# Fitting a helical minibinder to an AsnC family regulator

The starting design was a 65-residue minibinder with three helices and many acidic side chains. Its target was an AsnC family transcriptional regulator, and the prediction could not say with confidence where on that protein it sat. All the structures and binding effects described here came from computational modelling, and none from a laboratory experiment.

The target sequence: MVETVDHLHLVDVAILNALQEDGRMVYADLARHAGMSDSACLRRVKQLEAKGIIERYGAFVDQKAVGLPLNVFLTVTLTSQAEHALREFEADIASVAEVMECFLMTGTADYLIRLVARDVDDLESLHARKLTRLKHVARVTSSIAMRQVVKRSRLPLRP

The starting binder: SREALFEMYEELIAEYGGKFDDDDKDEFVELFMDYEENGVDGDDPELRAKFMEALQEILERAEAR

Co-folded model of the target and the binder:
Amino acid sequence: MVETVDHLHLVDVAILNALQEDGRMVYADLARHAGMSDSACLRRVKQLEAKGIIERYGAFVDQKAVGLPLNVFLTVTLTSQAEHALREFEADIASVAEVMECFLMTGTADYLIRLVARDVDDLESLHARKLTRLKHVARVTSSIAMRQVVKRSRLPLRP
Amino acid sequence: SREALFEMYEELIAEYGGKFDDDDKDEFVELFMDYEENGVDGDDPELRAKFMEALQEILERAEAR
């Protein structure tokens, strides 16, 4: 039997909150924010990384600033619910660089996808070149987001 | 509650963190983690009193510098 911890420790929450705010924070500052000695903080961060709780580090990039302002949400229904059909579709969708998120859904739609594009013409090209090639698709419904009301990357951690 | 304990932790770090030496920090963290594990969800006034007493000693020591 494998025992798991249901909750993060309060020091882990403090570390993760600080790093989610500023992932470039040097260890001395991180330790100060978390209320830990430098050595204790370093060891704890290494543990969080080794456990995969800290998944990776990266920069957040402003979509408008880099010319990809359009967010498009696709709802996809497959022709089959067979496991091989799901796997083949998922492999195909994973190769589309413009797809930011893809979720297998409960309910009537099989997948919900968020993709990014430069504009409507770019979306049309993407559809024609890549989305029509996805295996096992019965129906695709797309909606262009008019305005991004909230964009949040920081998880609201519970102690 | 666990949320209240975490809020207290953050507030005290913001107020006293600059006054803690490394031993104070280790003791502070250990005190909070121990209470988180053993006392925060219970209704044991003796455990709470011991926690508060130990906490006060840490804070007073840091203030005395």

At each step, a script mutated the best design so far, which we will call the reference.

## The binder's first and second helices

Step 1 combined Y9M in helix 1 with D22E in helix 2, and the predicted strength of binding shrank. One mutation removed an aromatic ring and its hydroxyl, while the other lengthened an acid. Neither design could be placed reliably, so there were no contacts to explain the loss.

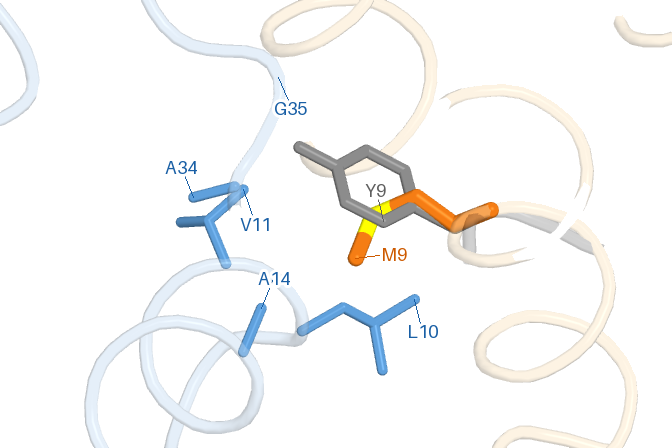
Y9M near target Leu10, Val11, Ala14 and Ala34, with the old side chain in gray, the new one in orange and target residues in blue. Each close-up shows one of several predicted models, with close polar atoms joined by dashes; some don't hold up in repeat predictions, and the text doesn't count them.

When step 2 introduced L5E+M33L, the modelled complex was weaker. Helix 1 traded a leucine for a charge, and helix 2 a flexible methionine for a branched side chain. The binder's placement remained uncertain, and the two effects could not be separated.

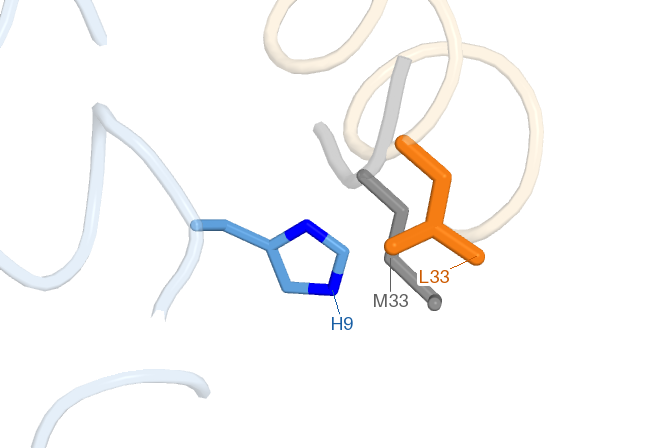
M33L near target His9, with the old binder laid onto the new pose.

Step 3 made E36Y+E37I in helix 2, and predicted affinity was reduced. Replacing neighboring acids with bulky, more hydrophobic residues did not give the binder a definite site.

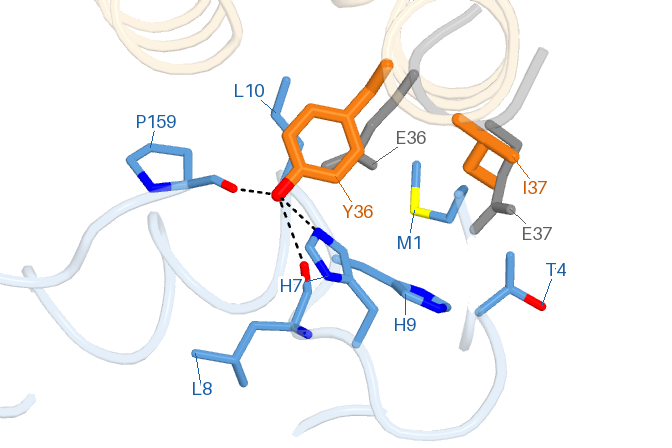
E36Y+E37I with target His7, Leu8, His9, Leu10 and Pro159.

In step 4, the M33F variant ranked below the reference for predicted binding. This single mutation put a rigid ring on helix 2, but without a trustworthy complex the cause stayed unknown.

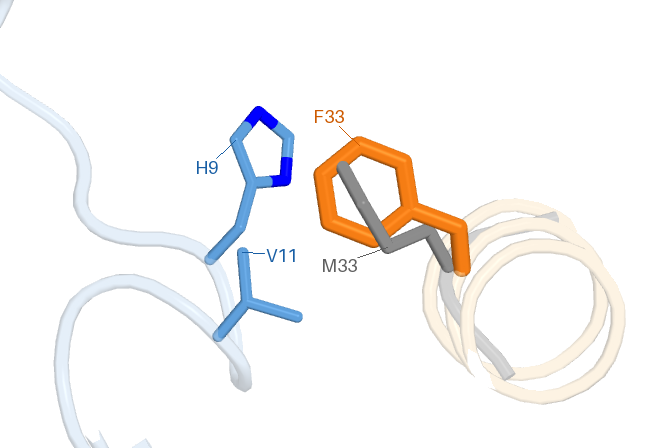
M33F beside target His9 and Val11.

The short version for step 5, F32V, was likely worse binding in the model. Here helix 2 gave up a ring for valine, which generally suits helices less well, though no dependable contacts were available to test any explanation.

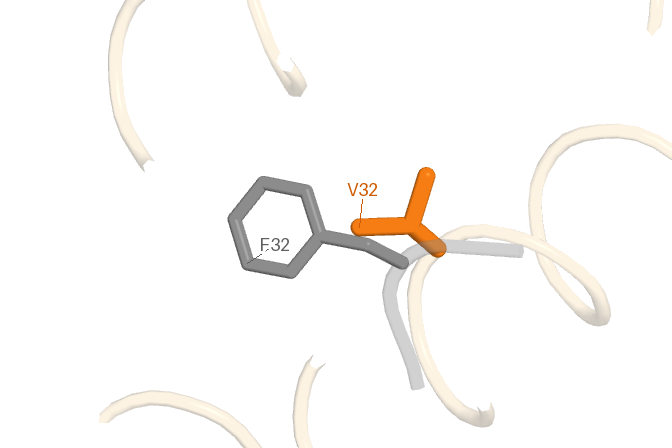
F32V, with the old binder laid onto the new pose and no target residue close enough to draw.

Step 6 was R2V+E36Y, and its computed effect on binding was unfavorable. It removed a positive charge from helix 1 and a negative one from helix 2, and the docking stayed unresolved.

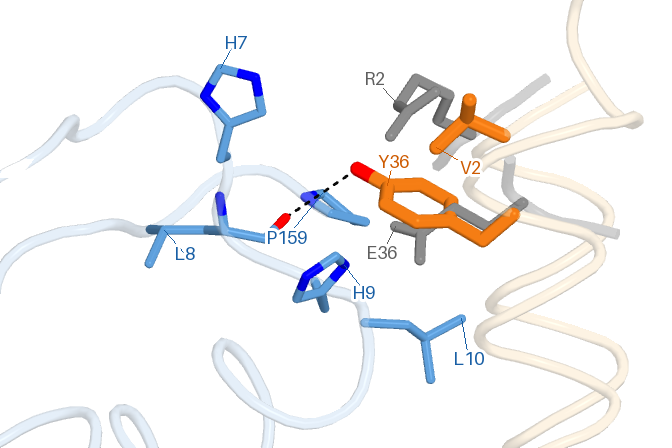
R2V+E36Y with target His7, Leu8, His9, Leu10 and Pro159.

For the E36G variant of step 7, predicted binding strength fell. Glycine may have loosened helix 2, or the acid itself may have been useful, which would also fit the two variants with tyrosine here. No reliable structure settled the question.

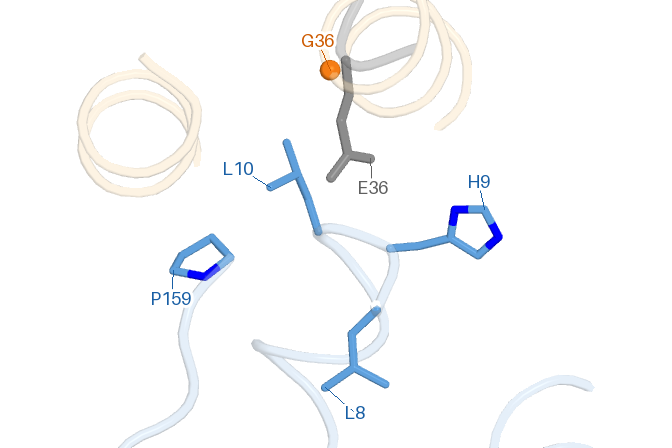
E36G near target Leu8, His9, Leu10 and Pro159.

## Binder position 13 and the middle of helix 2

When step 8 introduced I13E+M33Q, the predicted complex was weaker. Both mutations made hydrophobic positions polar, and the binder again had no clear placement. The starting design was still the reference.

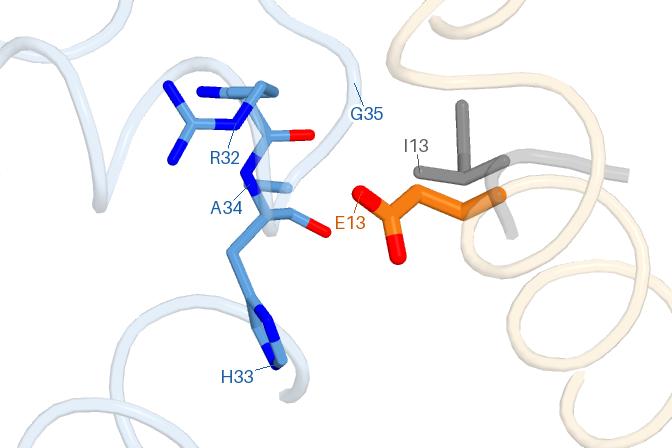
I13E with target Arg32, His33, Ala34 and Gly35.

Step 9 made I13V+F32M, and predicted affinity improved. For the first time, the model placed the binder with confidence. Binder Val13, in helix 1, rested against target Ala34 and Gly35, where a helix ran into a loop. Binder Met32, in helix 2, lay against target Leu10.

Alanine and glycine leave the backbone exposed, and a compact valine plausibly suited that shallow surface, while methionine could bend around a leucine. Neither mutation was tested alone, so the credit belonged to the pair, and both were carried forward.

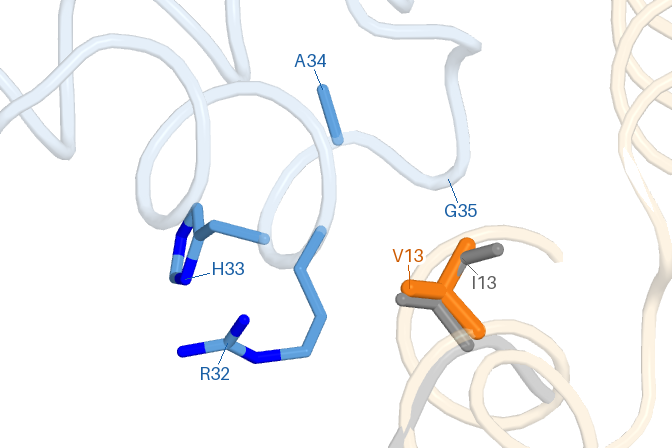
I13V with target Arg32, His33, Ala34 and Gly35.

## The target's helical face and the adjoining loop

Against this reference, step 10's E3D+F6I+K25E variant ranked far lower for predicted binding. Binder Glu3 had only grazed target Pro159, but binder Phe6 had nestled among target Leu10, Val13, Ala14 and Pro159. Binder Lys25, from helix 2, had lain along the target loop at Gly35 and Met36.

After the mutations, the binder could no longer be placed reliably. Isoleucine may have failed to cover the hydrophobic patch as the ring had, and the charge reversal may have disturbed the loop contact. Their shares of the loss were unknown, and the reference stood.

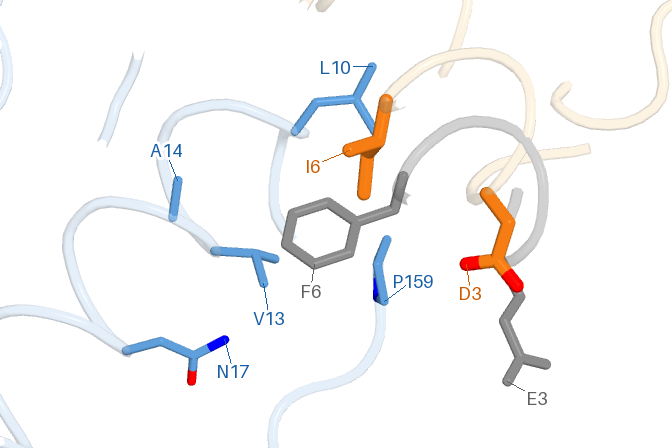
E3D+F6I with target Leu10, Val13, Ala14, Asn17 and Pro159.

The short version for step 11, E10M, was likely better binding in the model. Binder Glu10, in helix 1, had made no lasting contact, whereas Met10 packed against target His33. A flexible, sulfur-containing chain can lie well on a histidine ring, so the gain probably came from extending the packed surface. Met10 joined the reference.

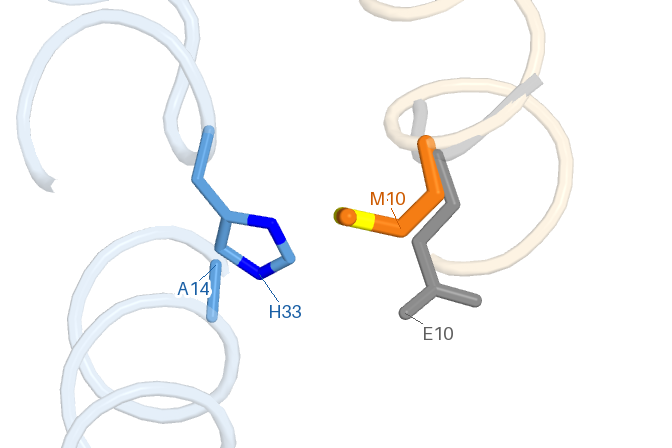
E10M beside target Ala14 and His33.

Step 12 was D26E, and its computed effect on binding was unfavorable. Binder Asp26, in helix 2, had brushed target Ser37 and Ala40, while the longer glutamate found no consistent partner. So faint a contact explained the result only weakly. Asp26 stayed.

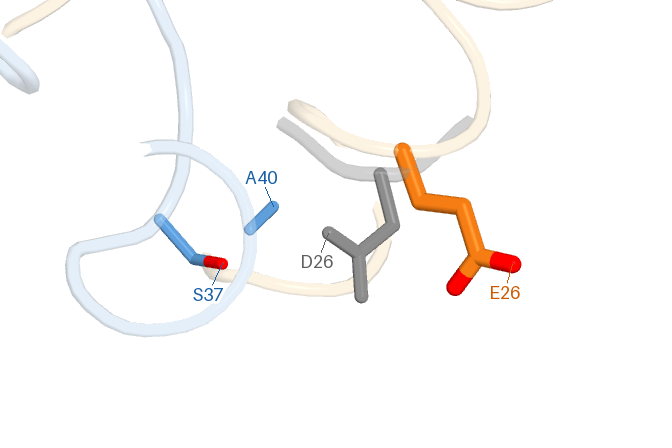
D26E near target Ser37 and Ala40.

## Around target His9, Leu10 and Val11

For the M33E variant of step 13, predicted binding strength shrank sharply. Binder Met33 had packed against target His9 and Val11, and with glutamate there the model lost confidence in the complex. The mutation replaced a hydrophobic contact and also put a negative charge about one helical turn from binder Glu36. Either might have mattered, and the variant was dropped.

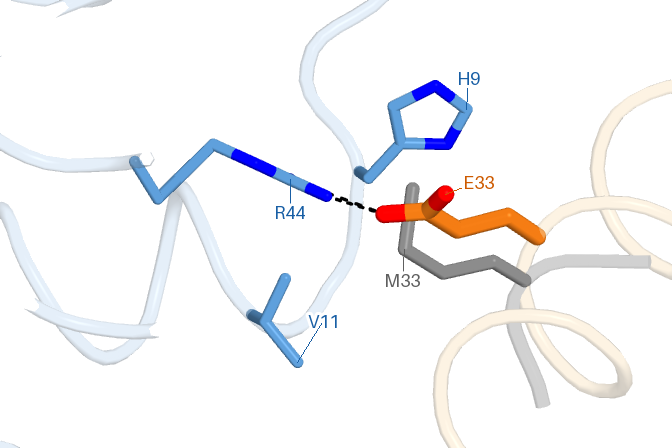
M33E with target His9, Val11 and Arg44.

When step 14 introduced M33E+R48E, the modelled complex was far weaker than the reference. Binder Arg48, in helix 3, had had no stable contact with the target. Reversing its charge did not rescue Glu33, and the placement was again uncertain. Neither mutation was kept.

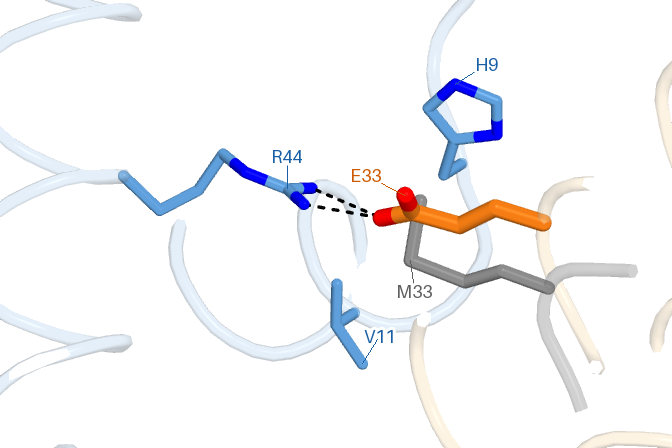
M33E, from the M33E+R48E variant, with target His9, Val11 and Arg44.

Step 15 made M33E+E36A, and predicted affinity improved. In the reference, binder Glu36 had packed against target His9 and Leu10, hydrogen bonding to His9 and to the Leu10 backbone. Now binder Glu33 lay against those same residues and hydrogen bonded to the backbone of target Leu10 and Val11. The small binder Ala36 kept a contact with Leu10.

Elsewhere, binder Arg2 gained hydrogen bonds to the backbone of target Leu8 and Pro159. Binder Tyr9 lost its contact with target Val11, and binder Met32 left target Leu10.

Why did the same glutamate fare so differently? This variant differed from step 13 only by E36A, so that mutation made Glu33 acceptable. Target Leu10 and Val11 began a helix, where free backbone NH groups typically welcome a carboxylate. A reasonable inference was that the site accommodated one acid, while two repelled each other. E36A was never tried alone, and the pair entered the reference together.

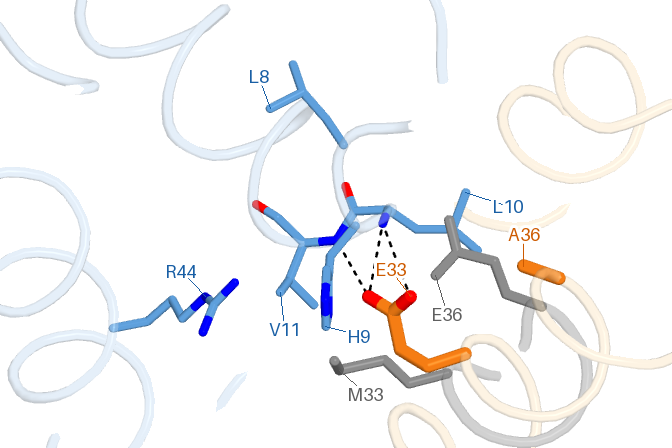
M33E+E36A with target Leu8, His9, Leu10, Val11 and Arg44.

## The patch around target Ala14

Compared with that reference, step 16's F6Y+R48E+E57A variant ranked higher for predicted binding. Binder Tyr6 preserved the ring's packing against target Leu10, Val13, Ala14 and Pro159, and added a hydrogen bond to target Asn17. Binder Tyr9 also regained target Val11 and picked up packing against target Ala34.

Binder positions 48 and 57, in helix 3, had no persistent target contact before or after. The new hydroxyl, reaching a polar residue beside a hydrophobic patch, was therefore the most direct explanation, although no variant isolated it. All three mutations were carried forward.

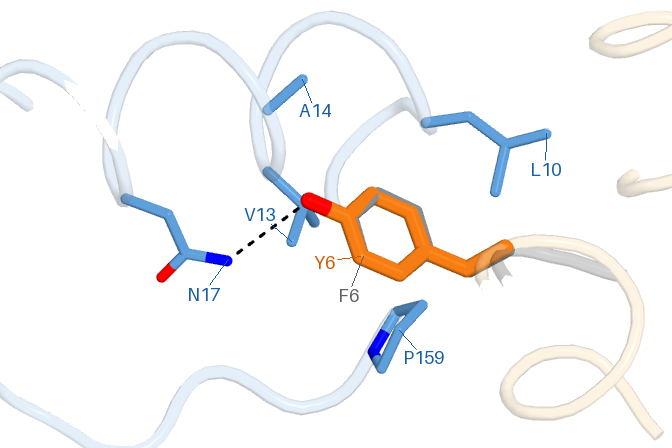
F6Y with target Leu10, Val13, Ala14, Asn17 and Pro159.

The short version for step 17, R2F+Y6L+Y9V, was likely much worse binding in the model. Binder Arg2 had lain against target His7 and Pro159 while making its backbone hydrogen bonds, and binder Tyr6 had reached target Asn17. Binder Tyr9 had covered target Leu10, Val11, Ala14 and Ala34, hydrogen bonding to the Ala34 backbone.

None of the new side chains could form those bonds, and the binder lost its defined placement. Hydrophobic character alone was apparently insufficient, though lost bonds could not be separated from altered shape. The reference was retained.

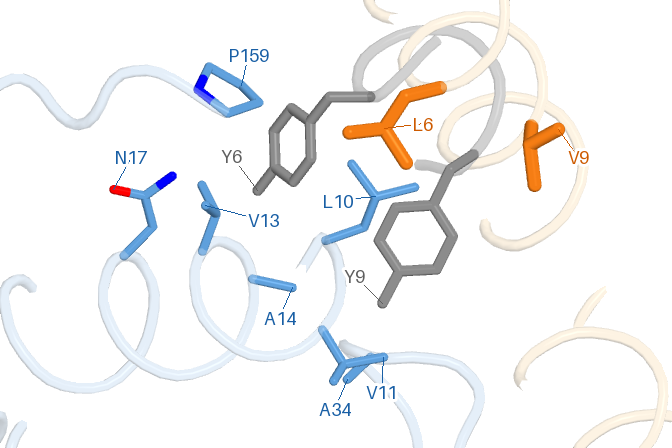
Y6L+Y9V laid onto the earlier design's pose, with target Leu10, Val11, Ala14, Asn17 and Ala34.

## The whole interface

The best design was the one from step 16, carrying F6Y+E10M+I13V+F32M+M33E+E36A+R48E+E57A. It ranked far above the start for predicted binding, and its interface was modelled with confidence.

The final binder: SREALYEMYMELVAEYGGKFDDDDKDEFVELMEDYAENGVDGDDPELEAKFMEALQAILERAEAR

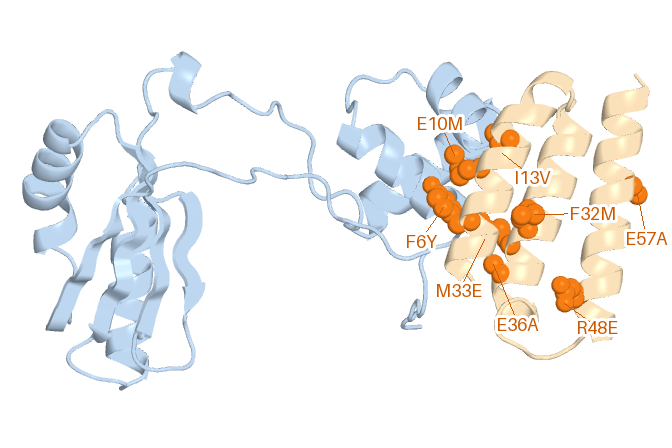
The final complex, with the target in pale blue, the binder in pale orange and side chains that differ from the start as orange spheres.

So what did this target want from a binder? On helix 1, the predictions favored aromatic rings with hydrogen-bonding tips. Binder Tyr6 and Tyr9 covered the target's Leu10, Val11, Val13 and Ala14 patch while reaching its Asn17 and the backbone of its Ala34. Binder Arg2 supplied a long donor for the backbone of target Leu8 and Pro159. Around these, the favored design used nonpolar side chains: Leu5 against target Leu10, a flexible Met10 against target Ala14 and His33, and a compact Val13 against target Ala34 and Gly35.

On helix 2, the predictions favored a single acid facing the backbone of target Leu10 and Val11, best supplied by binder Glu33 with a small Ala36 nearby. Binder Val29 touched target Val11, while binder Asp22 and Lys25 lined the target loop from Gly35 to Ser37. Helix 3 made no steady contact.

The predictions disfavored lengthening binder Asp26. They weighed most heavily against glutamates at both binder positions 33 and 36, and against combinations that replaced helix 1's contacting rings with aliphatic side chains while also removing binder Arg2 or Lys25.